Tuning a nanobody against a DUF503 protein

The starting design is a nanobody modeled against a DUF503 domain-containing protein from Bacillales, with its CDR3 loop lying along a helix and its CDR1 loop beside a neighboring strand. Both the complexes and the binding outcomes described here come from computation, not measurement.

Target sequence: MIIGTMTCHCRVPASTSLKDKRRVIKSVITRIKNRYNVSIAEVDMQDHQQLATIGMGVVANTKKQVERELNFALKVLDGEHELEVLSVDHWVG

Starting nanobody: QVQLVESGGGLVQAGDSLRLACAASGITGKLSLMGWFRQAPGKEREYIARIRWSDGTAYYADSVKGRYTISRDNAKNTAYLQMNSLKPEDTANYYCAASLPDLESDFEELVNYWGQGTQVTVSS

Predicted structure:
């Protein structure tokens, strides 16, 4: 059993309120959950108007499968026009 | 987003050395790996080398091991490919590549950003 995570440090640059930020974050999390078998949530900066830390986790048989699934989800985050990915921390056990 | 711009290509003679540079701009803090591929006319794109941005650990394809060196300059967000003892067979378009996470498997399949390419031509 291989477990991997990504911690994605993000910003919603056009956000003018906490409600604006949370709308964008909930939308992208929901889209990823509906398409990929990943555990995903906002894990830090929940009260920040523009910043959000999104955590993702995958369990699979191989490191390659874990990294592939995480990278697919990451591409959705990186491609979201209302969201900027600033950095990614990755761990595989 | 991220842009990658290659430079340093050109026409050289067999046996010469050449140094390619790839400058990254934009939100570069999200990049973990940078590397190089090449594509000769009529052939598939070939992986050459990659470097881990955090600690400078370099990896090489067997086809170029011993002749090419990849390096980085973090302050300039630039990766370099030093190519020595060039042969006519090294003639190709050379592409810079980058990936967001530090993936241990299959860098060549998981590239997130590509440069436009720089031509290297080695005459006999």
């Amino acid at each position: 059993m291989i477990i991997g995570t990504m911690t994605c440090h993000c910003r919603v640059p056009a956000s003018t309120s906490l409600k604006d930020k949370r709308r964008v974050i909930k939308s992208v999390i929901t889209r990823i959950k509906n398409r990929y078998n990943v555990s995903i949530a906002e894990v830090d900066m929940q009260d920040h108007q523009q910043l959000a830390t999104i955590g993702m986790g995958v369990v699979a048989n191989t490191k390659k499968q874990v990294e592939r699934e995480l990278n697919f989800a990451l591409k959705v985050l990186d491609g979201e026009h209302e969201l900027e990915v600033l950095s990614v921390d990755h761990w595989v056990g | 987003q991220v842009q990658l711009v290659e430079s340093g290509g050109g026409l050289v003679q067999a046996g010469d050395s050449l140094r390619l540079a790839c400058a990254a701009s934009g939100i570069t803090g999200k990049l973990s790996l940078m590397g190089w591929f090449r594509q000769a006319p009529g052939k598939e794109r070939e992986y050459i080398a990659r470097i881990r941005w955090s600690d400078g650990t370099a990896y090489y394809a067997d086809s170029v091991k011993g002749r090419y060196t990849i390096s980085r300059d973090n302050a300039k967000n630039t990766a370099y490919l030093q190519m020595n003892s060039l042969k006519p067979e090294d003639t190709a378009n050379y592409y810079c590549a980058a990936s967001l996470p530090d993936l241990e498997s299959d860098f060549e399949e998981l590239v997130n950003y590509w440069g436009q390419g720089t031509q290297v031509t080695v005459s006999s």

Residues are numbered sequentially along each chain, not by an antibody scheme. In CDR3, Leu100, Pro101 and Leu103 cover a patch that includes the target's Met6, Leu74 and His90, while Glu104 and Asp106 pair with its Lys63 and Lys64. In CDR1, Ile27 rests on the target's Glu84 and Leu86, and Lys30 forms a salt bridge with its Asp78. Each step modifies the parent, meaning the best design so far.

The first step changes glycine 29 to phenylalanine and lysine 30 to aspartate in CDR1, and it ranks lower. Gly29 only grazes the target's Leu86, while Lys30 pairs with Asp78. The variant cannot be placed reliably, so its contacts are unknown. Charge repulsion from Asp78 and added bulk are both plausible causes.

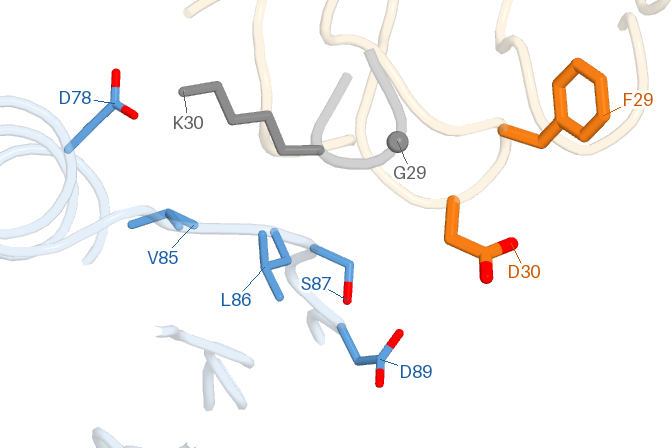
Glycine 29 to phenylalanine and lysine 30 to aspartate, overlaid on the parent's pose near Asp78 and Leu86, with old side chains gray, new ones orange and target residues blue. In every panel, a dashed line is a polar contact in that particular model; some don't hold up in repeat predictions, and the text doesn't count them.

Changing glycine 29 to serine and serine 32 to lysine, also in CDR1, is predicted to stabilize the complex. Ser29 still just brushes the target's Leu86, but Lys32 hydrogen bonds to the backbone of Val88, where Ser32 had no lasting contact. The binder's Glu109 also gains a salt bridge with Arg68. Lysine's reach may help, though the replacements share the credit. Both carry forward.

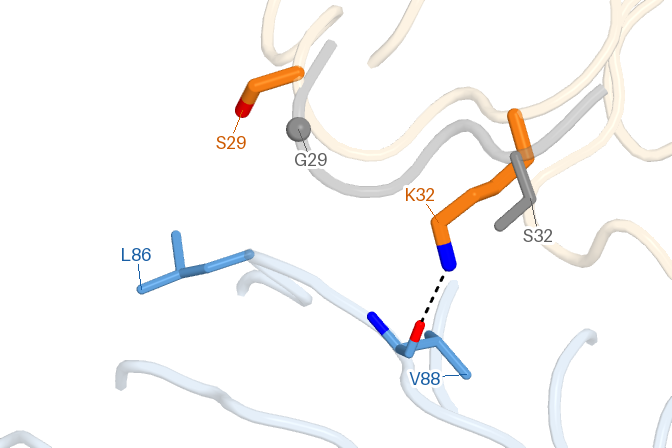
Glycine 29 to serine and serine 32 to lysine, beside the target's Leu86 and Val88.

In CDR3, leucine 103 to phenylalanine ranks higher. In this parent, leucine touches the target's Glu67 and His90, and the ring adds Met6 and Leu70, although the binder's Pro101 loses touch with Met6. A broad nonpolar side chain seems to fill the space between helix and strands better. Phe103 is kept.

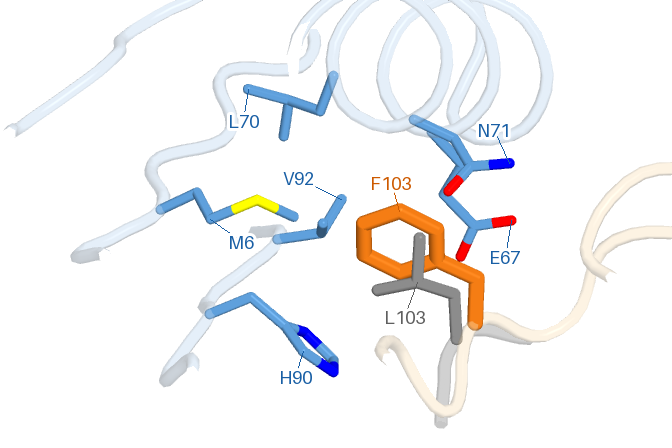
Leucine 103 to phenylalanine, among the target's Met6, Glu67, Leu70 and His90.

Nearby, proline 101 to isoleucine is inferior by the score. The side chain trades the target's Leu74 for Met6 and His90, and the binder's Asp106 loses its salt bridge with Lys64. Proline restricts the backbone, so removing it may unsettle the loop.

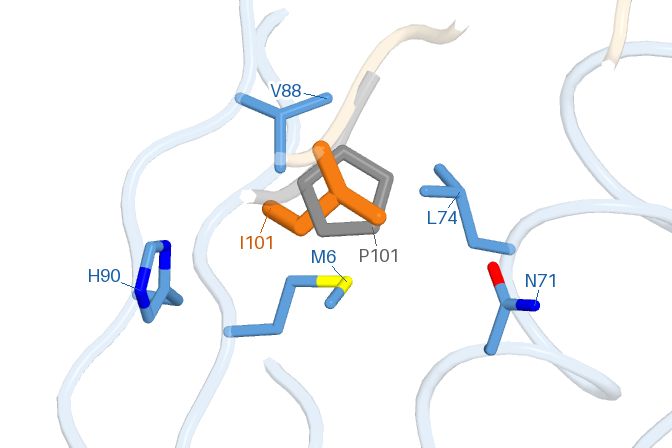
Proline 101 to isoleucine, near the target's Met6, Leu74 and His90.

With leucine 100 to isoleucine, the nanobody is predicted to bind more tightly. This CDR3 residue keeps its packing against the target's Leu74 and Asp78 and adds Val88. Branching closer to the backbone apparently lets it meet both helix and strand. Ile100 joins the parent.

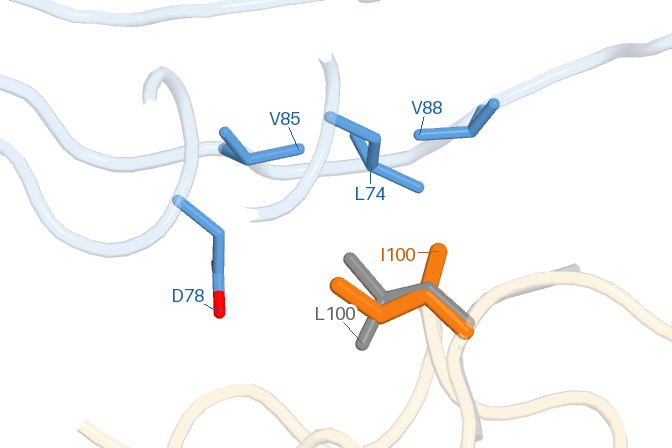
Leucine 100 to isoleucine, with the target's Leu74, Asp78 and Val88.

Lysine 30 to arginine in CDR1, together with asparagine 112 to glutamine in CDR3, ranks much lower. Arginine preserves lysine's salt bridge to the target's Asp78, along with its packing and backbone hydrogen bond at Val85. Asn112 only skims Asn71 and Lys75, whereas Gln112 packs against and hydrogen bonds to Asp78. These contacts do not explain the drop.

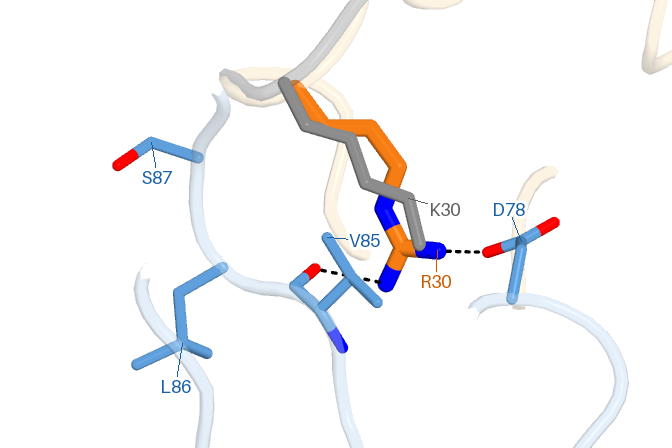
Lysine 30 to arginine, beside the target's Asp78 and Val85.

Pairing phenylalanine 103 to asparagine with valine 111 to aspartate in CDR3 is predicted to destabilize the complex greatly. No dependable pose emerges. In the parent, Phe103 sits among the target's Met6, Glu67, Leu70 and His90, and Val111 hardly meets Lys75. Losing the ring is a reasonable suspect, but this step cannot separate the two replacements.

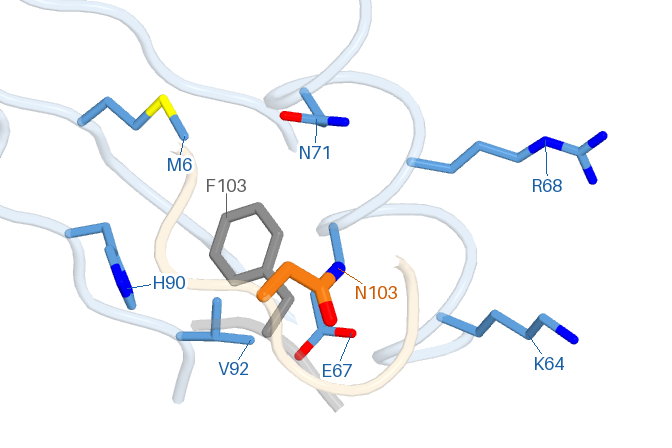
Phenylalanine 103 to asparagine, overlaid on the parent's pose near the target's Met6, Glu67 and His90.

Aspartate 102 to lysine is far inferior by the score. In the parent, this CDR3 residue hydrogen bonds to the target's His90 through both backbone and side chain, while lysine makes only glancing contact. A short hydrogen bond acceptor probably suits the histidine better than a long, positively charged donor.

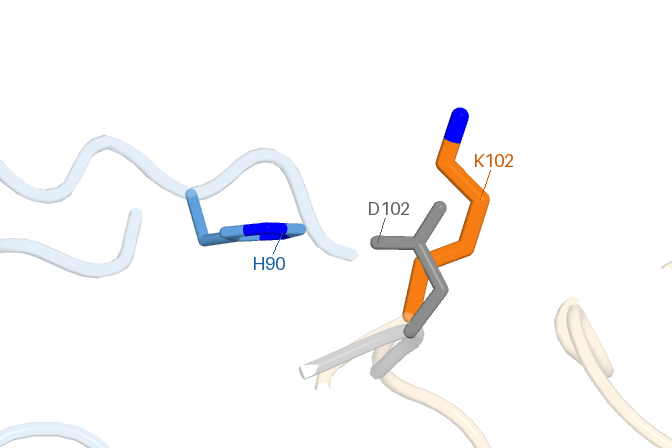
Aspartate 102 to lysine, next to the target's His90.

The next step combines threonine 57 to isoleucine with isoleucine 100 to leucine, and it ranks lower. Position 57, in CDR2, has no consistent target contact either way. Leu100 retains the target's Leu74 and Asp78 but gives up Val88, mirroring the earlier gain, though an effect from position 57 cannot be excluded.

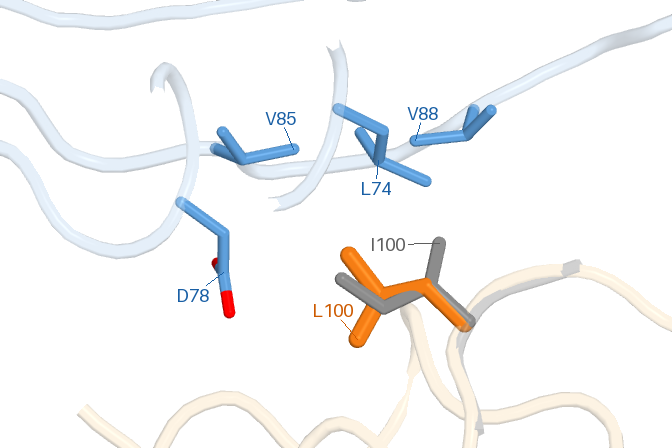
Isoleucine 100 to leucine, with the target's Leu74, Asp78 and Val88.

After proline 101 to methionine, the design is predicted to bind much more weakly. Proline here touches the target's Met6 and Leu74, and methionine adds Val88 and His90. However, the binder's Ile100 loses Val88, and Asp102 loses its backbone hydrogen bond to His90. The longer side chain seems to gain contacts at its neighbors' expense.

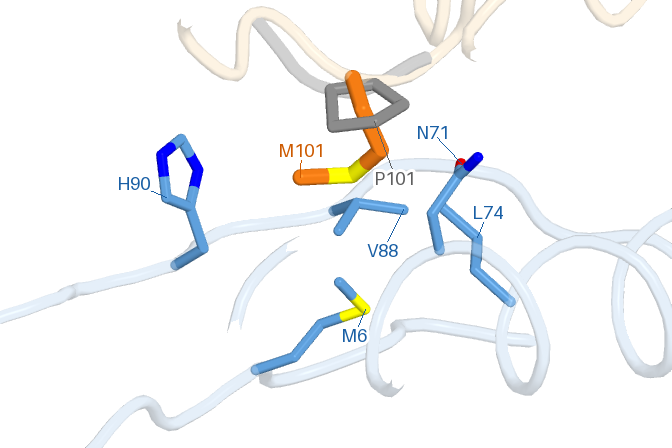
Proline 101 to methionine, among the target's Met6, Leu74, Val88 and His90.

Phenylalanine 103 to tyrosine with serine 105 to valine, both in CDR3, is inferior by the score. Tyrosine hydrogen bonds to the target's Asn71 but leaves Leu70 and His90. Valine packs against Lys63 and Lys64 and keeps the backbone bond to Glu67, but lacks the hydroxyl for serine's side-chain bond there. Asp102 also loses its backbone bond to His90. Either replacement could be responsible.

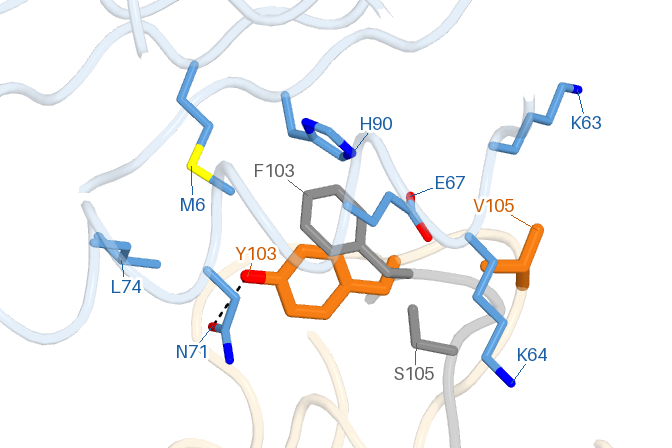
Phenylalanine 103 to tyrosine and serine 105 to valine, near the target's Lys63, Lys64, Glu67 and Asn71.

Serine 29 to threonine in CDR1 plus proline 101 to arginine in CDR3 ranks far lower. In the current parent, Ser29 hydrogen bonds to the backbone of the target's Leu86, and Pro101 lies against Met6 and Leu74. The variant's placement is too uncertain to read. A large charged residue may fit that nonpolar patch poorly, but threonine could contribute too.

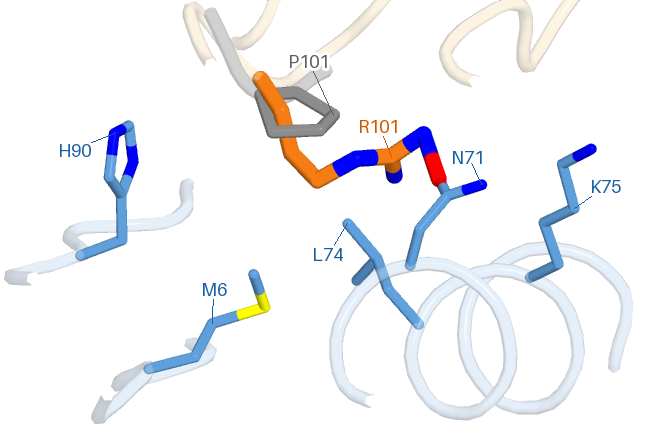
Proline 101 to arginine, near the target's Met6 and Leu74.

Lysine 32 to valine is predicted to destabilize the complex substantially. The hydrogen bond to the backbone of the target's Val88 disappears, as valine is short and has no side-chain donor. Lys30 also swaps its bond to Val85 for a backbone-to-backbone bond with Leu86. This suggests Lys32 helps hold CDR1 against the strand.

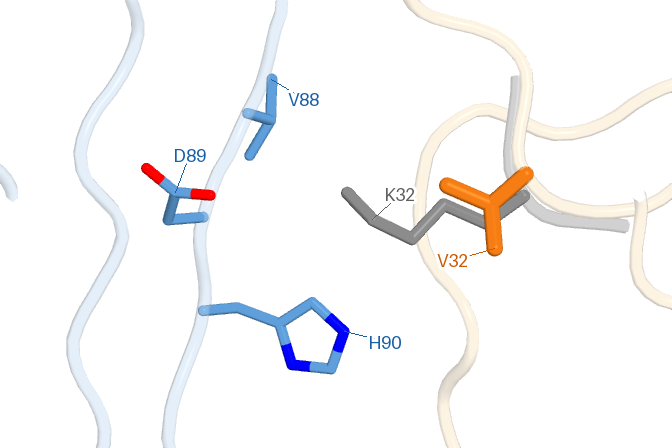
Lysine 32 to valine, beside the target's Val88, Asp89 and His90.

Proline 101 to valine ranks lower. Valine meets the target's His90 in place of Met6 and Leu74, and the binder's Ile100 loses Val88. Even a compact substitute disturbs nearby contacts, consistent with proline shaping the loop.

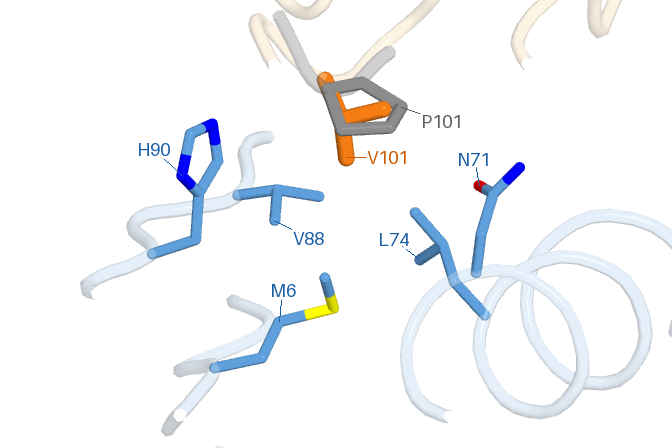
Proline 101 to valine, near the target's Met6, Leu74 and His90.

Later in CDR3, leucine 110 to tryptophan is predicted to weaken binding. Leucine only lightly contacts the target's Asn71 and Lys75, while tryptophan lies against Glu67, Arg68 and Asn71. The binder's Glu109 loses its backbone hydrogen bonds to Asn71 and Lys75, so the bulky ring may displace this stretch of loop.

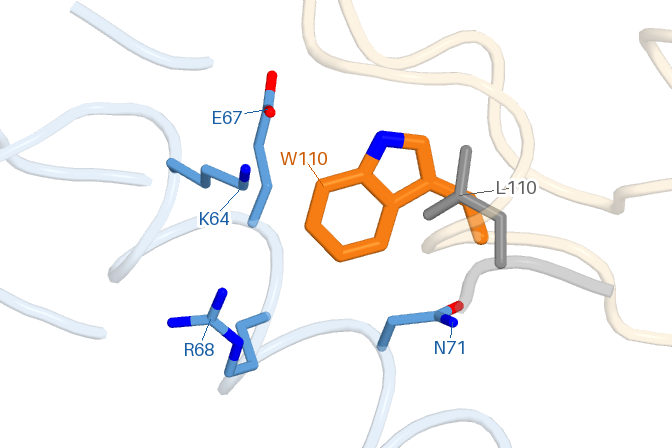
Leucine 110 to tryptophan, beside the target's Glu67, Arg68 and Asn71.

Phenylalanine 103 to serine is far inferior by the score. A hydrogen bond to the target's Glu67 replaces all the ring's packing. The binder's Glu104 and Ser105 lose their backbone bonds to Glu67, and Glu104 its salt bridge with Lys63, although Leu110 now touches Asn71. The ring appears to support the adjoining polar contacts.

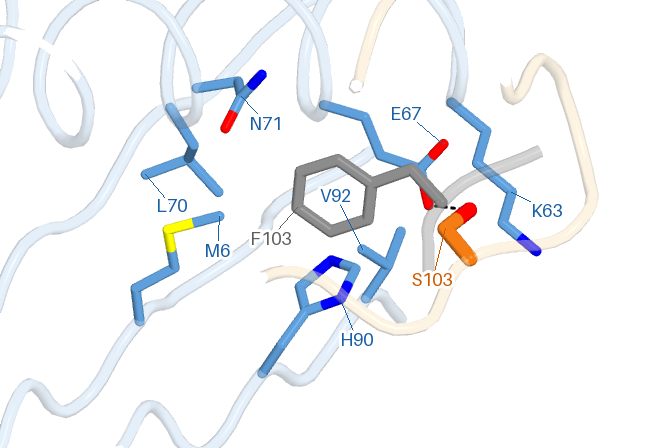
Phenylalanine 103 to serine, among the target's Met6, Lys63, Glu67 and Leu70.

With phenylalanine 103 to histidine, predicted binding is much weaker. The smaller, more polar ring keeps the target's Glu67 and His90 but misses Met6 and Leu70. Backbone bonds from Asp102 to His90 and from Glu104 to Glu67 also go. Aromatic character alone seems insufficient.

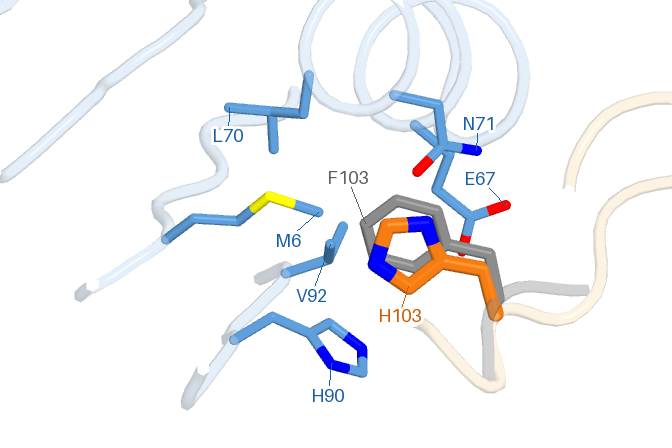
Phenylalanine 103 to histidine, with the target's Met6, Glu67, Leu70 and His90.

On its own, lysine 30 to arginine ranks far lower. It again keeps the same interactions with the target's Asp78 and Val85, leaving the cause unexplained. This replacement alone could therefore account for the earlier drop alongside Gln112.

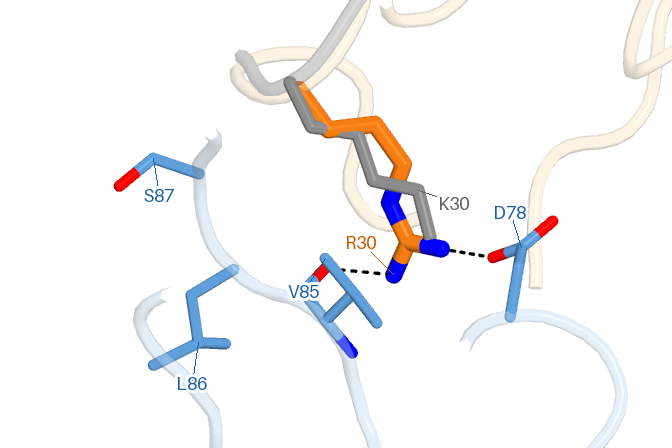
Lysine 30 to arginine, near the target's Asp78, Val85 and Leu86.

Phenylalanine 103 to glutamine is predicted to destabilize the complex sharply. Glutamine packs against the target's Glu67 and hydrogen bonds to Asn71, but abandons Met6, Leu70 and His90, while the binder's Glu109 loses its backbone bond to Asn71. Once more, a polar bond seems a poor trade for nonpolar packing.

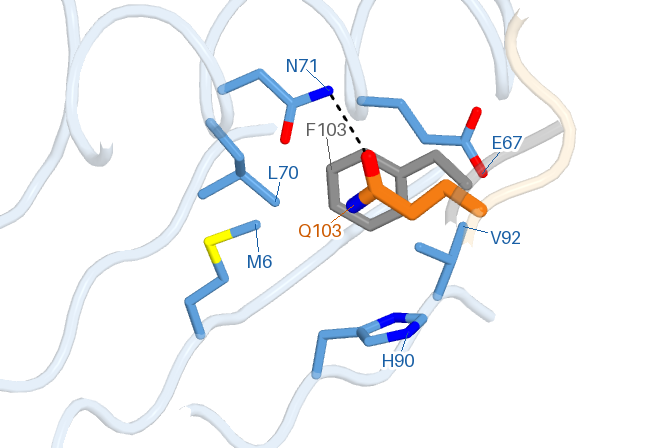
Phenylalanine 103 to glutamine, near the target's Met6, Glu67, Leu70 and Asn71.

The best design overall carries Ser29, Lys32, Ile100 and Phe103. It ranks far above the start, and its interface is modeled with confidence.

Final nanobody: QVQLVESGGGLVQAGDSLRLACAASGITSKLKLMGWFRQAPGKEREYIARIRWSDGTAYYADSVKGRYTISRDNAKNTAYLQMNSLKPEDTANYYCAASIPDFESDFEELVNYWGQGTQVTVSS

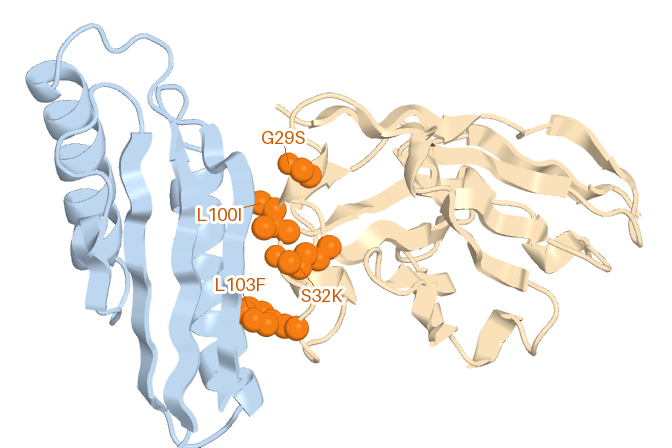
The whole final complex, with the target pale blue, the nanobody pale orange and side chains that differ from the start as orange spheres.

The predictions favor a nonpolar CDR3 center: phenylalanine at 103 against the target's Met6 and Leu70, isoleucine at 100 spanning Leu74 and Val88, and proline at 101. Around it, they favor aspartate at 102 for the target's His90, lysine at 30 for Asp78, and lysine at 32 for the Val88 backbone. The binder's Ser29 and Ser105 add hydrogen bonds, and Glu104 and Asp106 complement the target's lysines, though none of these is tested alone.

The predictions disfavor small or polar residues at 103, replacing Pro101, lysine at 102, valine at 32, tryptophan at 110, and even the conservative arginine at 30. Extra contacts at one position tend not to pay when neighboring residues lose theirs.